The target was a bacteriocin-protection protein of the YdeI/OmpD-associated family, from Mycoplasmatota.

Target sequence (possibly one domain of the protein): MRIEFFKHETDFWNWLNQNYDSNEGLWIKFDKSKTSSTLSAYQALQTALCFGWIDGQIKSIDETYYMKYFKKRTSKSIWSTLNKKYANQLIKDKKMMPSGLLQIQKAKTDGRWEKSDKPPVDFNIEDFKFLLRSYPKAYETYLNFSASIQKTYALSYYTLKKPESRIRRLETIIQRLESGLKPM

Starting minibinder sequence: DMEDLEIILEELGPVAEEVYLAAALAVDDGMDDEEELSEYLLVTANYYGVDEDQVRHLYETIKRIRQ

Folding the sequences together gives this model.
């Protein structure tokens, strides 16, 4: 297990320049302080994307430090909408390296670039509200949340394909709403 | 660990509440079909423009905290 601490973004860039093709990942230690001048997690992600690497797991070390796991993308690596946005900007800024471009090309060729962007086809917030009207206490609570939280509840229901899964999710949603639970 | 959760939520930024809710619902359901769970987490991540691995890590962290 490798654990590194980088003072400057260029230090991590140089490390990846030598190690981008490694099948072993890297734990990077980060300072929790927002005023630190050391490599930030944002900078590390930007650098990683340039070389076809990605972050994942986060683990607290102590009151001062935490770490994130970085690894080379694989044929199963998913491309989130945010990381596609970052990657496109890095290409425009001429920062993307050949190994990063290769990972993007692989994802486009095998459909992973497009597949991850599709919403549920039957998503409908007004239909979801109508479904909740049979549960007046839950419905009242639901309407008091922001539009974003209302959409999150609906999305959580419609994303499930199996009827039995939707029934179970609806029961969970109703119970949560009737209990007055905050989203977080 | 609650410290792990706090760092994850801070990195999610303005969508932390929404993504947390989506992940917590999957924990509350006791989802045990990995294919269904993976699709759910991916759709959630894409809707909010965040990384699926981060959403899965959040889901696993909530699950550990509630055990």
């Amino acid at each position: 297990m490798r654990i590194e601490f980088f003072k400057h973004e260029t230090d991590f860039w140089n490390w990846l320049n030598q190690n981008y093709d490694s099948n072993e990942g890297l734990w990077i230690k980060f300072d929790k302080s927002k005023t630190s001048s050391t490599l930030s997690a944002y900078q590390a992600l930007q650098t990683a994307l340039c070389f076809g690497w990605i972050d994942g797991q986060i683990k607290s070390i102590d009151e001062t430090y935490y770490m994130k796991y970085f690894k080379k993308r694989t044929s199963k690596s998913i491309w989130s909408t945010l990381n596609k946005k970052y990657a496109n900007q890095l290409i425009k800024d001429k920062k993307m390296m050949p190994s990063g471009l290769l990972q993007i090309q692989k994802a486009k060729t095998d459909g992973r670039w497009e597949k991850s962007d599709k919403p549920p086809v039957d998503f409908n917030i007004e239909d979801f509200k109508f479904l909740l009207r049979s549960y007046p206490k839950a419905y009242e609570t639901y309407l008091n949340f922001s539009a974003s939280i209302q959409k999150t509840y609906a999305l959580s229901y419609y994303t499930l394909k199996k009827p039995e899964s939707r029934i179970r999710r609806l029961e969970t949603i109703i119970q949560r709403l009737e209990s007055g639970l905050k989203p977080m | 660990d609650m410290e792990d959760l706090e760092i994850i939520l801070e990195e999610l930024g303005p969508v932390a509440e929404e993504v947390y809710l989506a992940a917590a619902l999957a924990v509350d359901d006791g989802m045990d079909d990995e294919e269904e769970l993976s699709e759910y987490l991916l759709v959630t991540a894409n809707y909010y423009g965040v990384d699926e691995d981060q959403v899965r890590h959040l889901y696993e962290t909530i699950k550990r905290i509630r055990q």

All structures and effects on binding described here were predicted by a model and are presumably fair estimates, but none was measured.

## Variant 1: D53->E

In the binder's fourth helix, D53 only grazed target D55 and G56. Lengthening it to glutamate was computed to be favorable, and this variant became the working design. E53 lay against target I54 and D55. Elsewhere, binder E52 gained a salt bridge to target R73 and a hydrogen bond to N83, and binder I7 met target K32. Since the charge was unchanged, the benefit probably came from the reach of the extra methylene group.

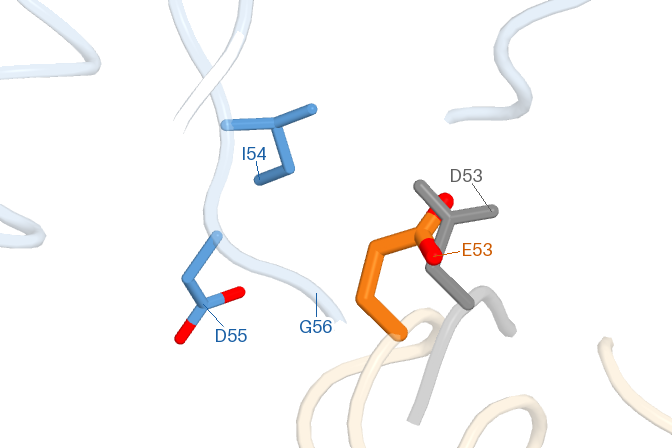
D53->E, with the old side chain in gray, the new one in orange, and target I54, D55 and G56 in blue. Dashes in these pictures mark polar contacts in a single prediction; the discussion ignores those that don't recur across predictions.

## Variant 2: V50->E

Binder V50, a loop residue in faint contact with target S80 and L82, was changed to glutamate. The variant ranked about level with the working design, so valine stayed. E50 touched the same residues just as lightly, suggesting that neither side chain contributed much there.

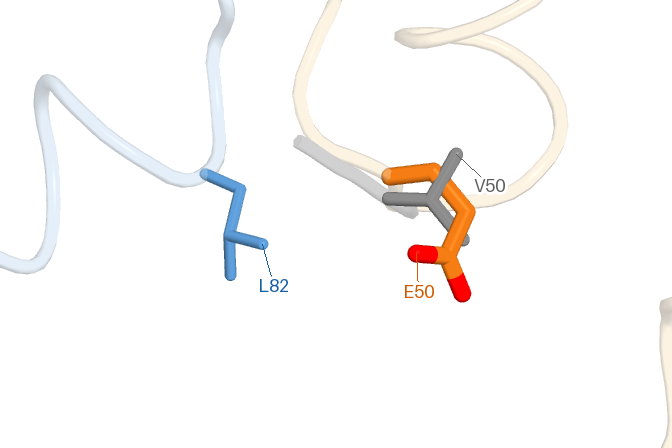
V50->E beside target L82.

## Variant 3: H57->N

Asparagine replaced H57, which rested on target G56, Q57 and I58 from the binder's fourth helix. The substitution was computed to be neutral and was not kept. N57 still touched Q57 and hydrogen-bonded to the G56 backbone, but left I58. Binder E3 lost its hydrogen bond to target S60, while binder R64 no longer sat near the like charge of target K59. These gains and losses may have canceled.

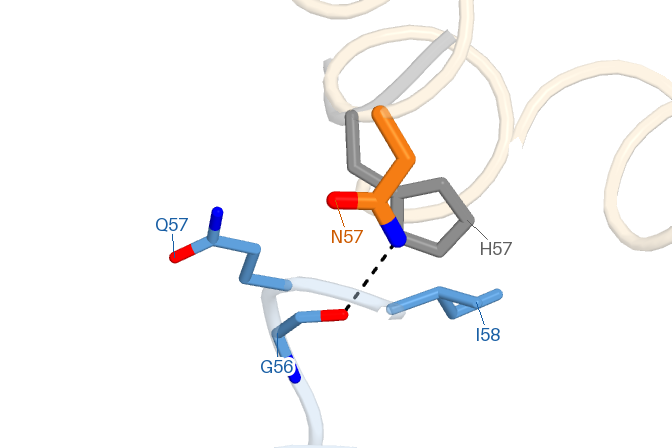
H57->N with target G56, Q57 and I58.

## Variant 4: R64->K

R64, late in the binder's fourth helix, held a positive charge near target K59. Exchanging it for lysine made no real difference to the ranking, and arginine was retained. K64 placed the same charge near the same neighbor, so the electrostatics were presumably little altered.

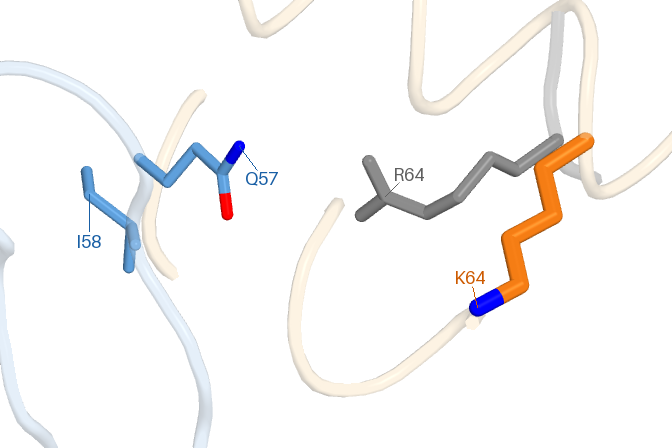
R64->K shown with target Q57 and I58.

## Variant 5: D51->G

The binder's loop residue D51 hydrogen-bonded to target N83 but also lay close to the negative charge of target D55. With glycine in its place, the variant ranked better and became the working design. G51 made only glancing contact with target S80, L82 and N83. Relief of repulsion between the two carboxylates may have outweighed the lost hydrogen bond, and glycine's backbone freedom may also have suited the loop.

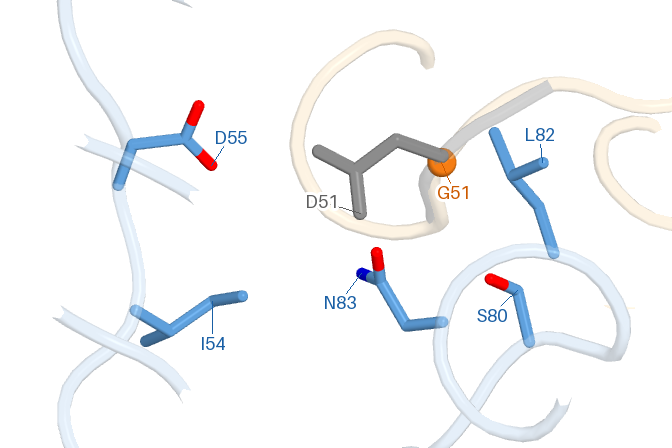
D51->G among target I54, D55, S80, L82 and N83.

## Variant 6: R64->L

Here binder R64, still near target K59, gave way to uncharged leucine. The ranking hardly moved, and the substitution was dropped. L64 removed the pairing of like charges but found no consistent contact with the target. Taken with the lysine variant, this suggested that any repulsion at this position cost little.

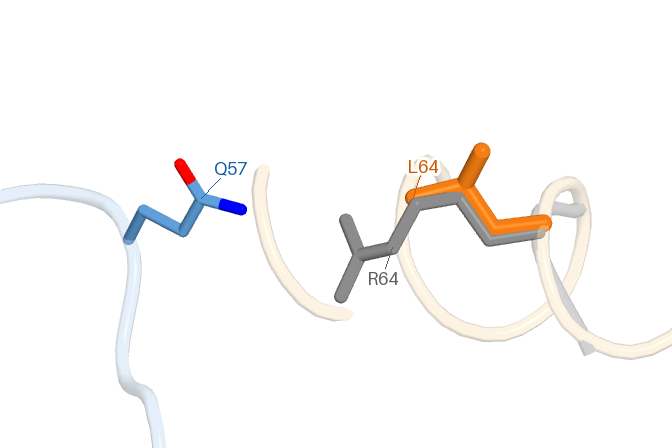
R64->L shown with target Q57.

## Variant 7: Y20->K

In the binder's second helix, Y20 leaned on target M184. A lysine there ranked neither better nor worse, so the working design kept tyrosine. K20 also lay against M184, while binder L9 lost contact with that methionine and binder L25 reached target I173. Lysine's aliphatic stem could probably supply the nonpolar surface that the ring had offered.

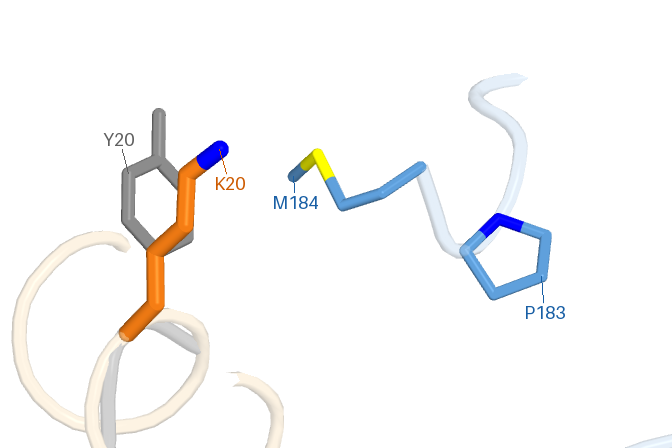
Y20->K next to target P183 and M184.

## Variant 8: D4->T

Threonine was substituted for D4, which touched target K59 and hydrogen-bonded to the S60 backbone from the binder's first helix. The computed effect was negligible, and aspartate remained. T4 preserved the backbone bond and touched target I58 instead of K59. A small hydrogen-bonding side chain seemed sufficient, with or without a charge.

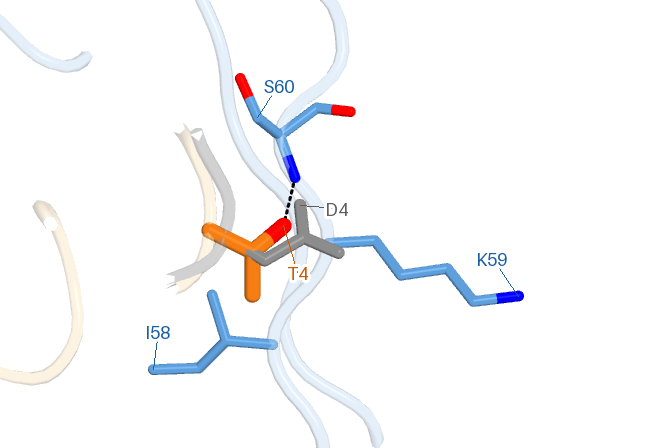
D4->T alongside target I58, K59 and S60.

## Variant 9: A26->K

A26, in the binder's second helix, just brushed target R169. Its replacement by lysine was computed to be unfavorable and was discarded. K26 brought a positive charge close to that arginine. Binder D29 no longer packed against R169 or hydrogen-bonded to target T172, and binder Y40 lost its hydrogen bond to R169. The added charge and bulk probably disturbed the network around this residue.

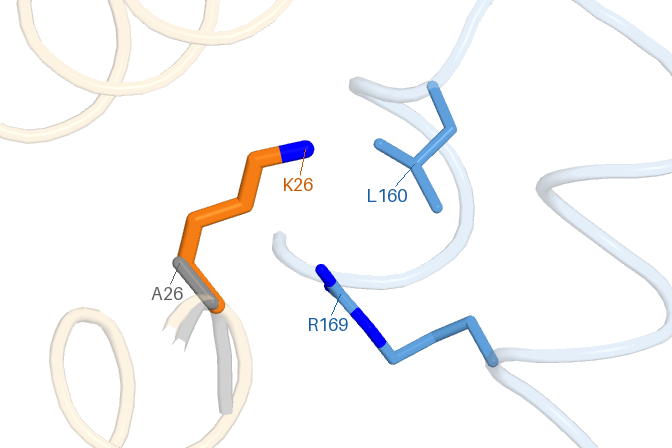
A26->K with target L160 and R169.

## Variant 10: E3->Q

Near the start of the binder's first helix, E3 was in marginal contact with target S60. The glutamine variant ranked much like the working design and was not adopted. Q3 formed a hydrogen bond to S60, and binder E52 gained packing against target N83. A bond near a helix end may add little because water competes for the same groups.

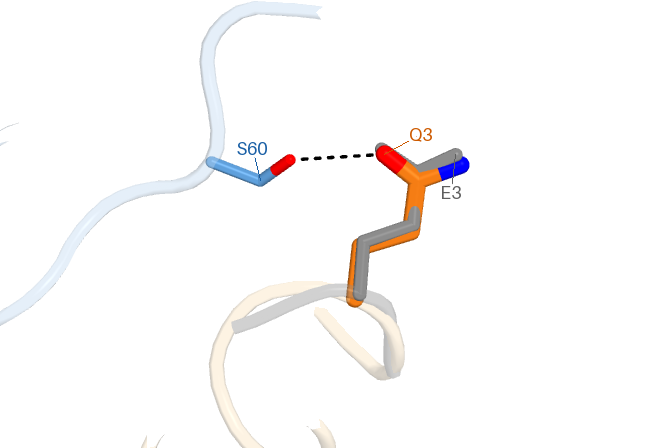
E3->Q near target S60.

## Variant 11: L21->Y

Tyrosine replaced L21, which nestled among target I149, T152, Y153, R176 and P183 from the binder's second helix. This variant ranked worse, so leucine stayed. Y21 kept I149, R176 and P183 but lost T152 and Y153, and binder D28 came away from target T172. New contacts from binder E11 to target I58 and Y66, and from binder L25 to target I173, did not compensate. The large, flat ring probably fitted this mostly nonpolar site less well than branched leucine.

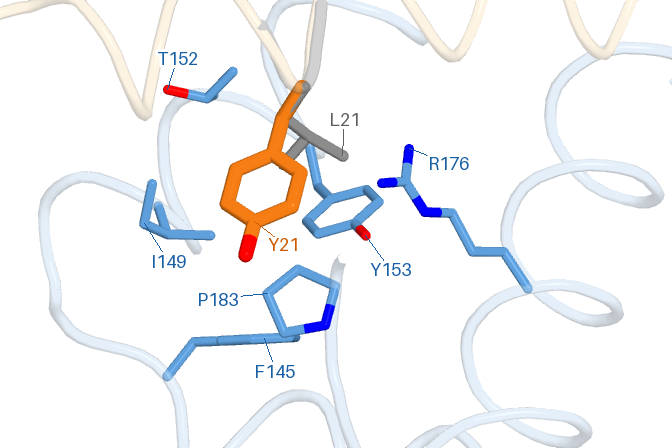
L21->Y amid target F145, I149, T152, Y153, R176 and P183.

## Variant 12: E52->Y

E52, in the binder's fourth helix, formed a salt bridge with target R73, lay against I78, W79 and S80, and hydrogen-bonded to S80 and N83. Changing it to tyrosine was computed to be favorable, and the substitution joined the working design. Y52 packed only against target I78, while neighboring binder E53 picked up contact with target I54 and a hydrogen bond to N83, though near the like charge of D55.

The contacts alone did not explain the gain. An aromatic ring on isoleucine may have been worth more than the polar bonds of a carboxylate that had to shed water to form them.

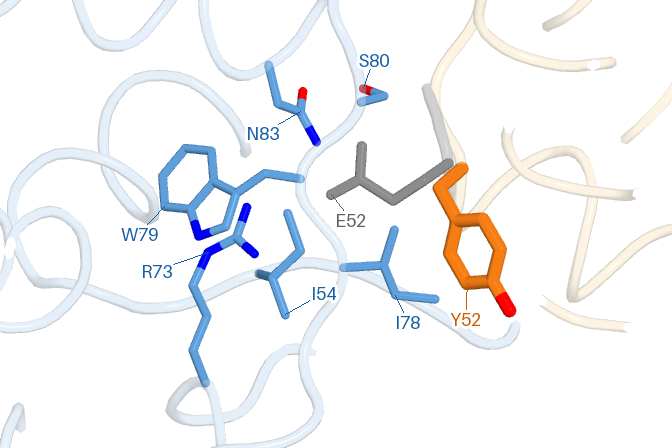
E52->Y with target I54, R73, I78, W79, S80 and N83.

## Variant 13: H57->N in a new background

With G51 and Y52 now present, asparagine again replaced binder H57, which touched target Q57 and I58 and hydrogen-bonded to the I58 backbone. The ranking was essentially unchanged, and histidine was kept. N57 touched Q57 and bonded to the backbone of target G56, apparently trading one backbone hydrogen bond for another of similar value.

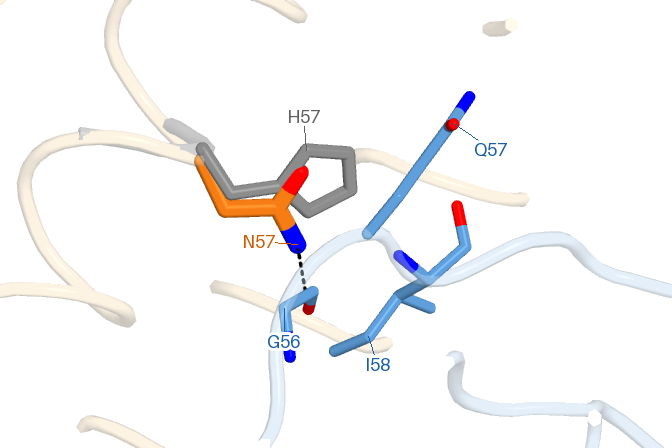
H57->N beside target G56, Q57 and I58.

## Variant 14: E3->D

Binder E3, which scarcely reached target S60, was shortened to aspartate. The change was computed to be neutral and was not carried forward. D3 met S60 just as faintly, consistent with a position at the margin of the interface.

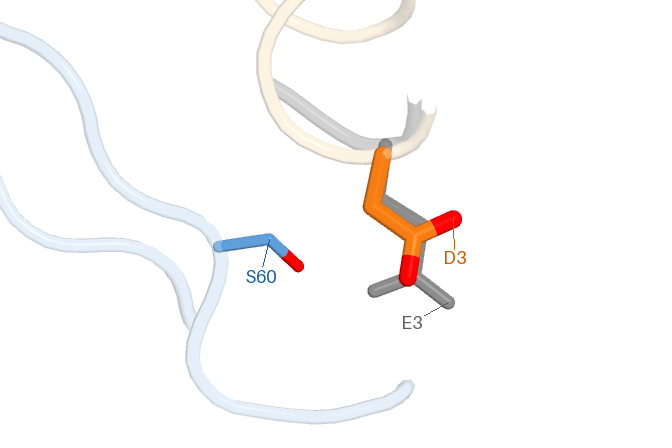
E3->D near target S60.

## Variant 15: E53->H

Binder E53 lay against target I54 and the like-charged D55, and hydrogen-bonded to N83. Histidine in its place ranked about the same, leaving the working design as it was. H53 kept only the I54 contact, so the lost hydrogen bond may have been offset by reduced repulsion. Both glutamate and histidine reached I54, which the original aspartate had not.

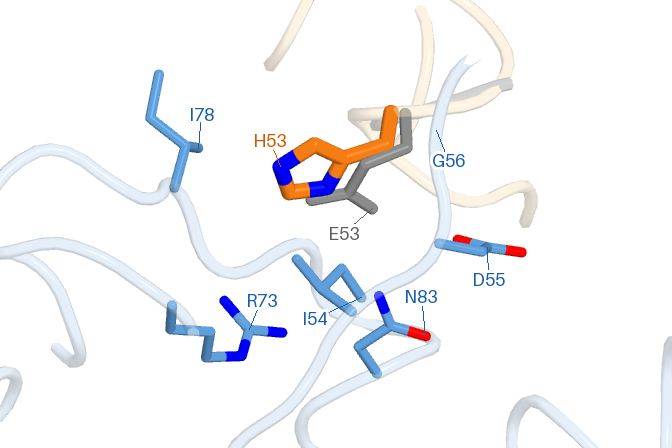
E53->H among target I54, D55, G56, R73, I78 and N83.

## What the predictions favored

The best design overall carried D51->G, E52->Y and D53->E. It ranked far better than the starting design, and its interface was predicted with confidence.

Final sequence: DMEDLEIILEELGPVAEEVYLAAALAVDDGMDDEEELSEYLLVTANYYGVGYEQVRHLYETIKRIRQ

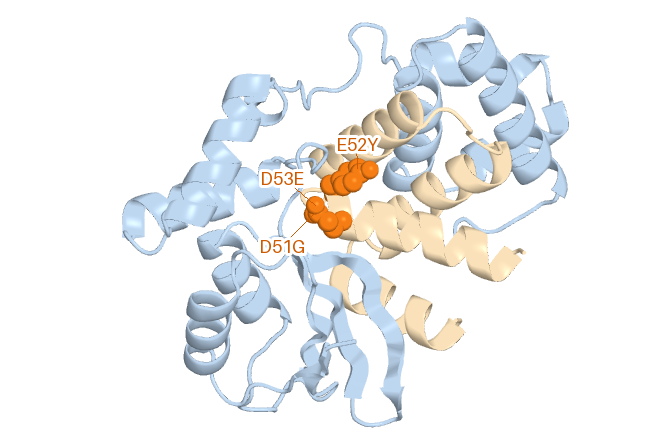
The whole final complex, with the target in pale blue, the binder in pale orange, and the side chains that differ from the start as orange spheres.

The predicted gains clustered where the binder's fourth helix began. The predictions favored glycine over aspartate at 51, near target D55; tyrosine over glutamate at 52, against target I78; and a side chain at 53 long enough to reach target I54. In the second helix, they favored leucine at 21, against target I149, T152 and Y153, and a small residue at 26, beside target R169.

Other parts of the modelled interface were never varied, so their preferences could only be inferred. Nonpolar binder I7 and I8 covered target I58, binder L25 met target Y153, and aromatic binder Y40 and Y47 lay against target L160 and L155, respectively. The binder's acidic E10, E11, D28, D29, D33 and E39 paired, in that order, with target K34, K68, R176, R169, K162 and K161.

Binder positions 3, 4, 20, 50, 57 and 64 tolerated the substitutions tried without benefiting from them. The changes to avoid, according to the predictions, were a bulky aromatic ring at binder position 21 and a long, positively charged side chain at 26, next to target R169.